Target: ABM domain-containing protein, from Acidimicrobiia: MSYGIVLEFEGVGEDAYWSVNEKLGIDTDARTGYPDGLLVHAAGPTASGWIVVEVWDERSSQERFMAERLGAALQAKGLPAPSRVTDSELVNAQALG

Starting nanobody (VHH), numbered sequentially from its first residue: DVQLVESGGGLVQAGGSLGLSCAASGTTLGRDGVGWYRQAPGKQREMVATSFSESMLFYADSAKGRFTISRDNAKNTVYLQMNSLKPEDTAVYYCNYRTTDPRGGLVDYWGQGTQVTVSS

Every structure and outcome here is computed, and no experiment has tested any of them.

## Step 1: F52Y, L57I, F58W

Three mutations fall in CDR2 of the nanobody. F52 lies against the target's P82, S83, R84 and V85. L57 has no lasting contact with the target. F58 sits against the target's M66, L74, A81 and P82.

If F52Y, L57I and F58W are made together, binding to the target is likely to be comparable. The working design stays as it was.

Y52 now hydrogen-bonds to the backbone of the target's P82 and S83 and still covers P82 and V85, but it leaves R84. The backbone of I57 bonds to Q75. W58 keeps L74, A81 and P82 and loses M66. The gains and losses may roughly cancel.

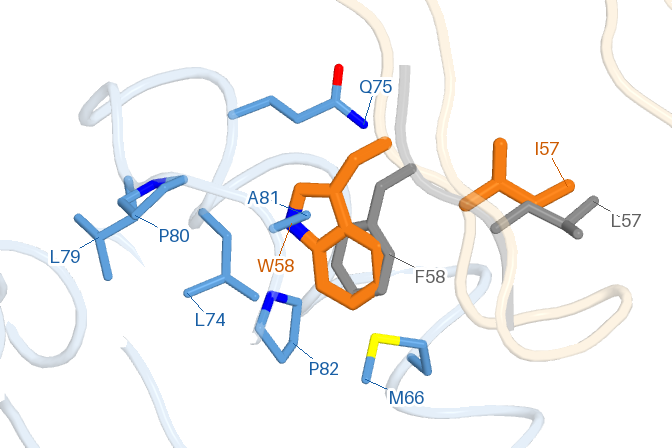
F58W and L57I in close-up, with old side chains gray, new ones orange and the target's residues, among them M66, L74, Q75 and P82, in blue. Here and below, any dashes link polar atoms that lie close in one sampled model; the discussion ignores those that don't recur across predictions.

## Step 2: D32I, F52Y, F58W

The two aromatic mutations return, this time with D32I in CDR1. D32 has no lasting contact with the target in the working design. F52 covers P82 to V85, and F58 covers M66, L74, A81 and P82.

Record for D32I, F52Y and F58W. Predicted outcome: a plain loss of affinity. The working design is kept.

The model does not settle on a placement for the changed side chains, so there are no new contacts to read. D32I trades a charged side chain for a greasy one, which may not suit this version of the interface, but the set does not isolate it.

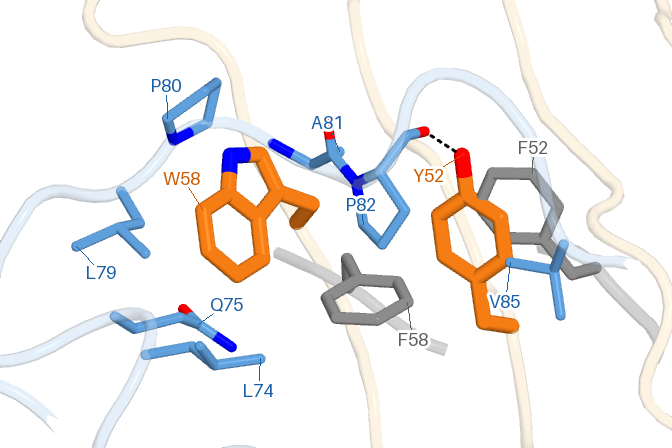
F58W and F52Y in close-up, with the target's L74, P82 and V85 among the residues drawn.

## Step 3: M56Q

This single mutation is in the middle of CDR2. M56 rests against two hydrophobic target residues, M66 and V85.

Should M56Q be adopted, the target is expected to be held more weakly, by a plain margin. M56 stays in the working design.

No reliable position emerges for Q56. Glutamine is about as long as methionine but polar, so the likely cost is a greasy contact given up without a dependable polar partner in return.

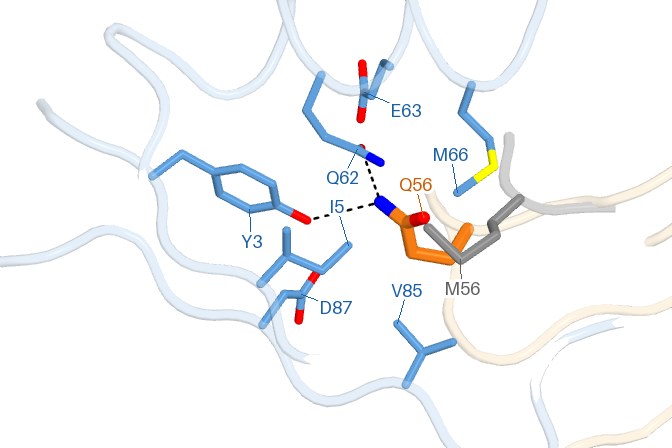
M56Q in close-up, with the target's Y3, Q62, M66 and V85 among the residues drawn.

## Step 4: F52Y, M56Q, F58W

Now Q56 is combined with the two aromatic mutations. In the working design F52 covers P82 to V85, M56 touches M66 and V85, and F58 touches M66, L74, A81 and P82, all on the target.

With F52Y, M56Q and F58W in place, predicted binding to the target is far stronger than for the working design. All three mutations are carried forward.

Y52 bonds to the backbone of P82 and lies on P82, R84 and V85. Q56 bonds to the target's Y3 and Q62 while still touching I5, M66 and V85. W58 reaches M66, L70, L74 and P82. The binder's S55 gains a hydrogen bond to D87, while R31 loses its salt bridge to that same residue. M56Q alone fared worse in step 3, so the benefit probably depends on the combination.

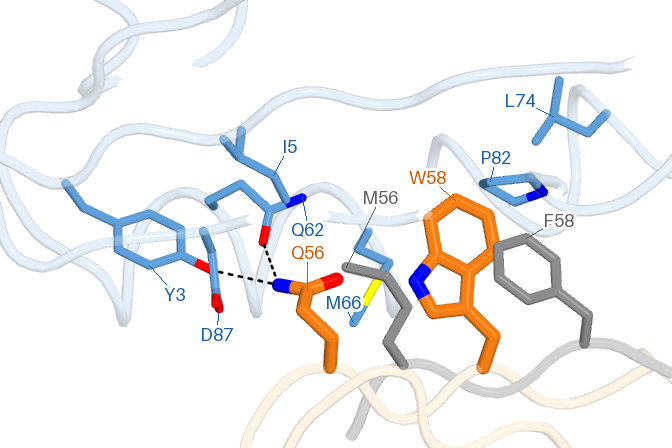
M56Q and F58W in close-up, with the target's Y3, Q62, M66, L74 and D87 among the residues drawn.

## Step 5: S55R, Q56P

Both mutations are in CDR2. S55 hydrogen-bonds to the target's R59 and D87. Q56 bonds to Y3 and Q62 and lies against I5, M66 and V85.

Predicted affinity for the target after S55R and Q56P: greatly reduced. Neither mutation is kept.

The new side chains have no trustworthy placement. R55 would bring a positive charge towards the target's R59, and P56 has no polar side-chain group to replace glutamine's hydrogen bonds. Either could contribute, and the pair does not separate them.

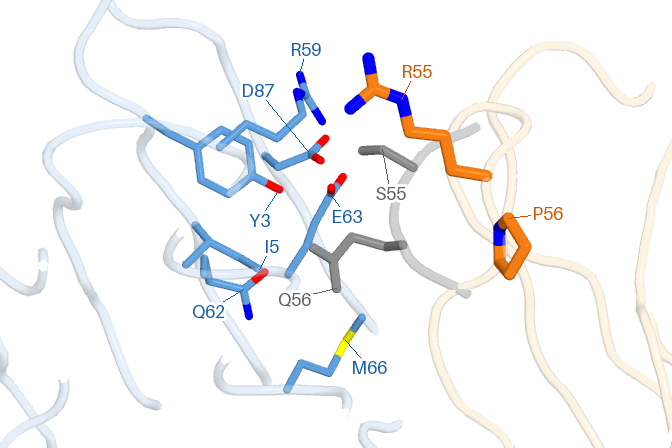
S55R and Q56P in close-up, laid onto the earlier design's pose, with the target's Y3, R59, Q62 and D87 among the residues drawn.

## Step 6: Q56S, G105Q

Position 56 changes again, together with G105 in CDR3. Q56 has its bonds to the target's Y3 and Q62 and its contacts with I5, M66 and V85. G105 only just reaches R84.

If Q56S and G105Q are made, binding to the target is likely to be far poorer. The working design does not change.

Neither new residue is placed with confidence. Serine is polar but much shorter than glutamine, so it probably cannot cover the same ground. G105Q also adds bulk in CDR3, and its share of the loss is unknown.

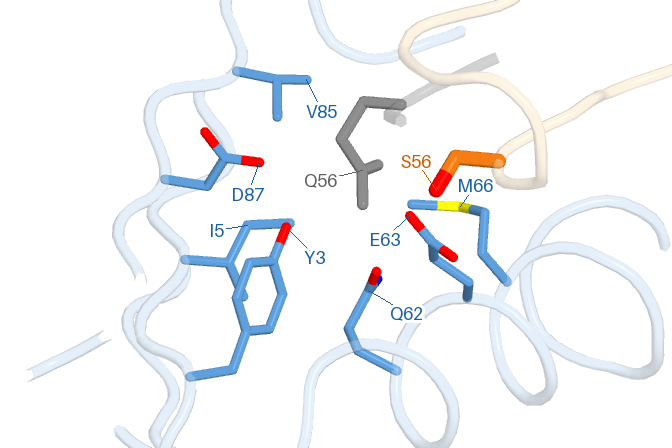
Q56S in close-up, with the target's Y3, I5, Q62 and M66 among the residues drawn.

## Step 7: Y52H, T100G

Y52 in CDR2 bonds to the backbone of the target's P82 and lies on P82, R84 and V85. T100 in CDR3 makes only marginal contact with R84.

Record for Y52H and T100G. Predicted outcome: a large loss of affinity. Y52 and T100 both remain.

The model finds no firm position for either replacement. Histidine is aromatic and polar like tyrosine, but smaller, so it may cover less of the surface around P82. T100G removes a side chain as well, and the two effects cannot be told apart.

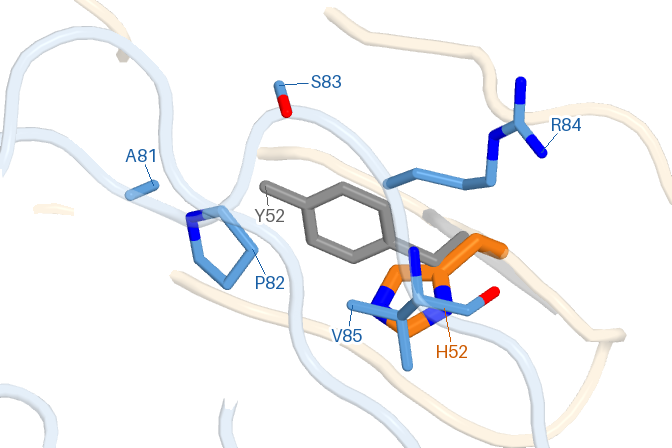
Y52H in close-up, laid onto the earlier design's pose, with the target's P82, R84 and V85 among the residues drawn.

## Step 8: Y52F, S53T, L57Y

All three mutations are in CDR2. Y52 has its bond to the backbone of P82 and its contacts with P82, R84 and V85. S53 hydrogen-bonds to the target's D87. L57 comes only lightly near M66.

Should Y52F, S53T and L57Y be adopted, the target is expected to be held far more weakly. The working design stands.

The contacts of the new residues are left unresolved. Y52F removes the hydroxyl and with it the side chain's means of hydrogen bonding, a plausible part of the loss. S53T and L57Y both add bulk, and nothing here isolates any of the three.

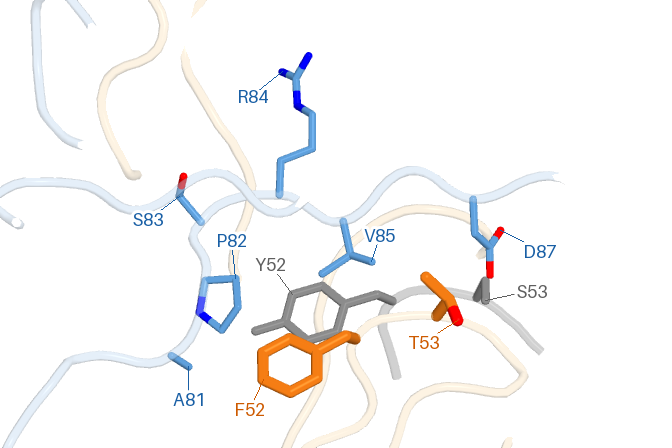
Y52F and S53T in close-up, with the target's P82, R84, V85 and D87 among the residues drawn.

## Step 9: S53N, L57G, G104K

Two mutations are in CDR2 and one is in CDR3. S53 hydrogen-bonds to the target's D87, L57 lies at the edge of M66, and the backbone of G104 hydrogen-bonds to R84.

With S53N, L57G and G104K in place, predicted binding to the target is far weaker than for the working design. None of the three is kept.

No dependable contacts are modelled for the new residues. K104 would put a positive charge near the target's R84, which is also positive, and that is one likely source of trouble. The roles of N53 and G57 remain open.

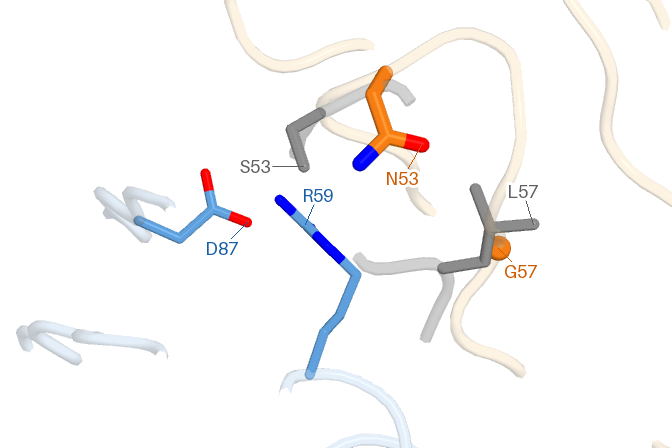
S53N and L57G in close-up, laid onto the earlier design's pose, with the target's R59 and D87 drawn.

## Step 10: D32I, L106H

D32 in CDR1 has no lasting contact with the target. L106 in CDR3 lies against the target's S83 and R84.

Predicted affinity for the target after D32I and L106H: improved. Both mutations join the working design.

I32 now lies against R84, and H106 moves to E10. S55 loses its hydrogen bond to D87. Replacing D32 swaps a charged residue for a hydrophobic one that gains a contact, and a polar histidine probably suits acidic E10 better than leucine does. The two were made together, so the credit is shared.

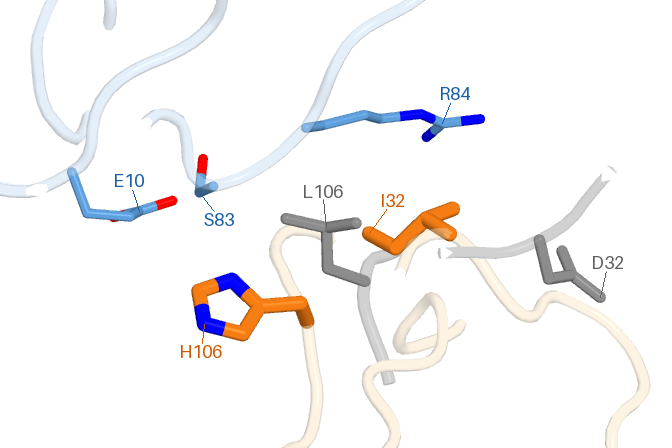
L106H and D32I in close-up, with the target's E10, S83 and R84 drawn.

## Step 11: L57Y, H106K

L57 in CDR2 is still only at the fringe of the target's M66. H106 in CDR3 lies against E10.

If L57Y and H106K are made, binding to the target is likely to be far poorer. L57 and H106 stay.

Neither side chain is placed reliably. A lysine near acidic E10 looks reasonable on charge alone, so the contacts do not explain the result. The added size of Y57 is a possible cause.

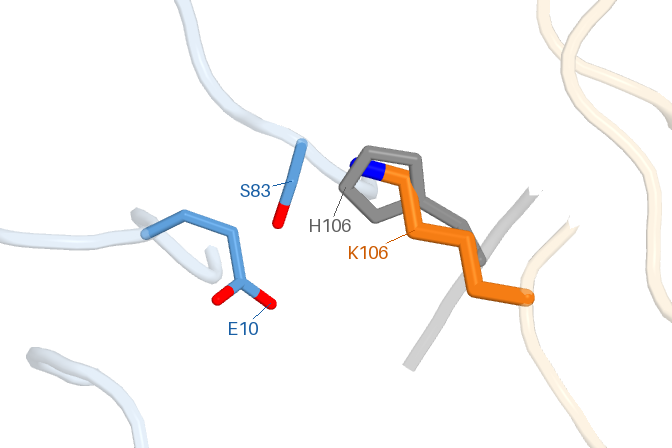
H106K in close-up, laid onto the earlier design's pose, with the target's E10 and S83 drawn.

## Step 12: S53N

This mutation in CDR2 is made alone. In the current working design S53 is only just within reach of the target's D87.

Record for S53N. Predicted outcome: a gain of affinity. N53 is carried forward.

N53 hydrogen-bonds to D87. Asparagine is longer than serine and still polar, which probably lets it engage this acidic residue more fully.

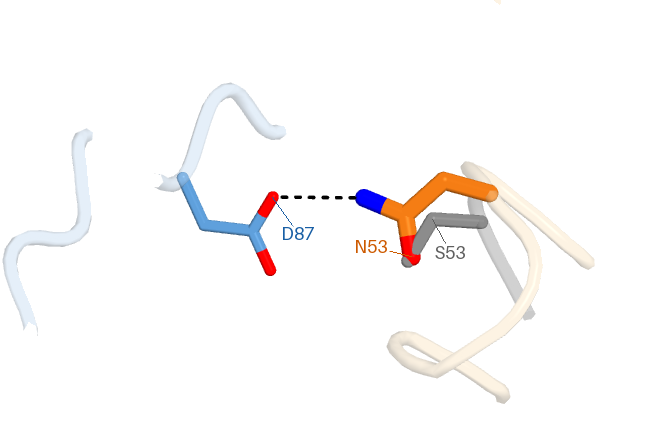
S53N in close-up, with the target's D87 drawn.

## Step 13: Y52A, S55R, W58S

Three CDR2 residues change. Y52 bonds to the backbone of P82 and lies on P82, R84 and V85. S55 hydrogen-bonds to the target's R59. W58 covers M66, L70, L74 and P82.

Should Y52A, S55R and W58S be adopted, the target is expected to be held far more weakly. The working design is unchanged.

The model offers no clear arrangement for the new residues. Two large aromatic side chains are lost at once, which probably strips away much of the contact surface. S55R also sets a positive charge near R59, so the loss has more than one possible source.

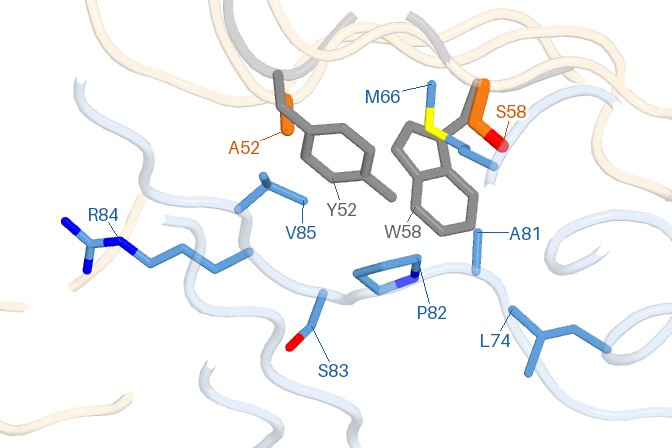
Y52A and W58S in close-up, laid onto the earlier design's pose, with the target's M66, L74, P82 and R84 among the residues drawn.

## Step 14: I32E, R98S

I32 in CDR1 lies against the target's R84. R98 in CDR3 touches S83 and hydrogen-bonds to its backbone.

With I32E and R98S in place, predicted binding to the target is weaker than for the working design. I32 and R98 are retained.

E32 forms a salt bridge with R84, and S98 still touches S83 but without the hydrogen bond. Elsewhere in the binder, R31 meets T86, the backbone of G33 bonds to that of S83, and W58 reaches L7. These added contacts do not explain a loss. The missing R98 bond may be part of it.

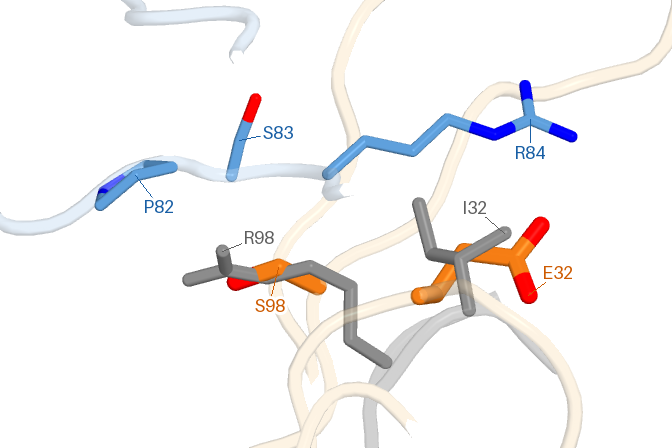
R98S and I32E in close-up, with the target's P82, S83 and R84 drawn.

## Step 15: Y52N

Position 52 now changes by itself. Y52 bonds to the backbone of the target's P82 and lies on P82, R84 and V85.

Predicted affinity for the target after Y52N: greatly reduced. Y52 stays.

No settled contacts appear for N52. Asparagine can hydrogen-bond but has no aromatic ring, so polarity alone is probably not enough at this position.

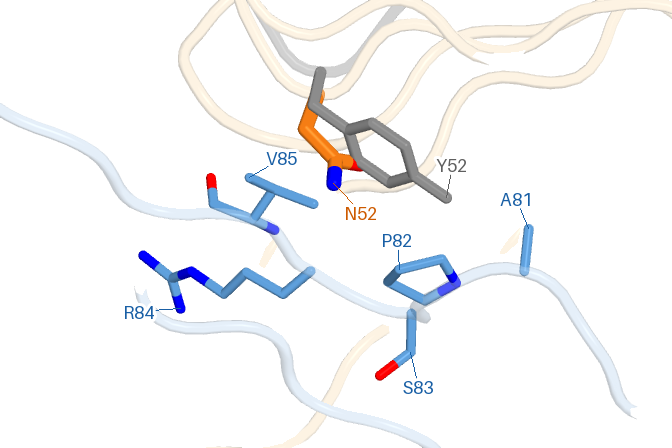
Y52N in close-up, laid onto the earlier design's pose, with the target's P82, R84 and V85 among the residues drawn.

## Step 16: L57Y

L57 in CDR2, at the margin of the target's M66, is changed alone.

If L57Y is made, binding to the target is likely to be far poorer. L57 is kept.

Y57 has no confident placement. The old residue contributes little direct contact, so the contacts do not explain the size of the loss. Tyrosine's greater bulk may disturb neighboring CDR2 residues.

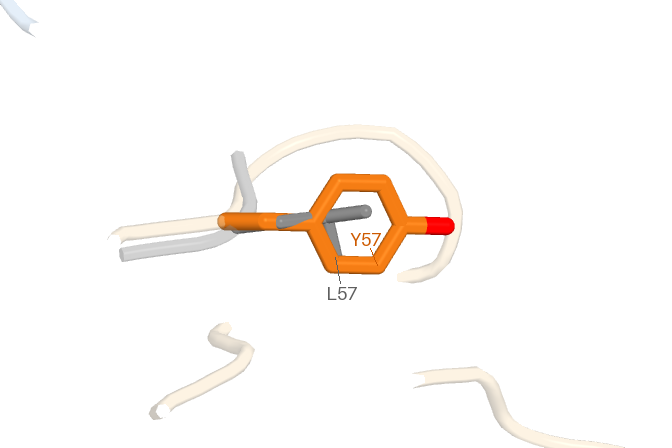
L57Y in close-up, laid onto the earlier design's pose, with no target residue close enough to be drawn.

## The overall best

The working design from step 12 is the overall best. It carries D32I, F52Y, S53N, M56Q, F58W and L106H, and is predicted to bind far better than the start, with moderate confidence in its interface: DVQLVESGGGLVQAGGSLGLSCAASGTTLGRIGVGWYRQAPGKQREMVATSYNESQLWYADSAKGRFTISRDNAKNTVYLQMNSLKPEDTAVYYCNYRTTDPRGGHVDYWGQGTQVTVSS

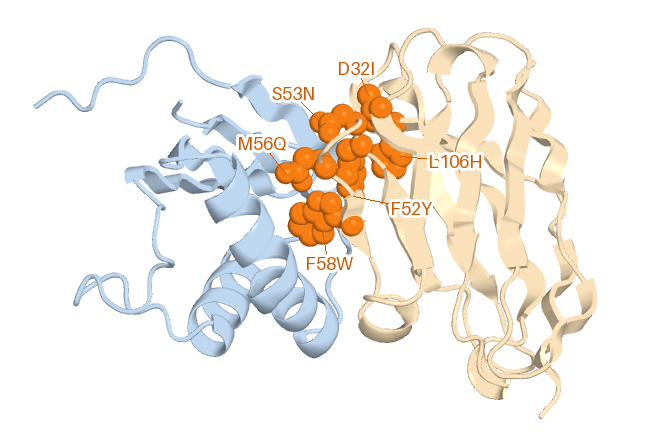
The whole final complex, with the target pale blue, the binder pale orange and the side chains that differ from the start shown as orange spheres.

## What this target wants from a binder

The predictions favor a CDR2-centered interface. Position 52 wants a tyrosine, which combines an aromatic face for P82, R84 and V85 with a hydrogen bond to the backbone of P82. Asparagine alone fails there, and histidine, phenylalanine and alanine fail in company with other mutations. Position 58 appears to want a large aromatic for M66, L70, L74 and P82, though tryptophan was never tested alone.

Position 56 favors a long polar side chain that can bond to Y3 and Q62 while touching I5, M66 and V85. That holds only in the right setting, since glutamine is predicted to hurt without Y52 and W58. Position 53 favors asparagine facing D87 in the later design.

At the edges, I32 against R84 and H106 against E10 arrive as a helpful pair, so their separate worth is unknown. R98 may help through the backbone of S83.

The predictions advise against tyrosine at position 57, even though L57 itself touches little. They also give reason for caution about arginine at position 55, near R59, and lysine at position 104, near R84, though neither was isolated. A new charge pair is no guarantee either: E32 gains a salt bridge in a design that is still predicted to bind less well.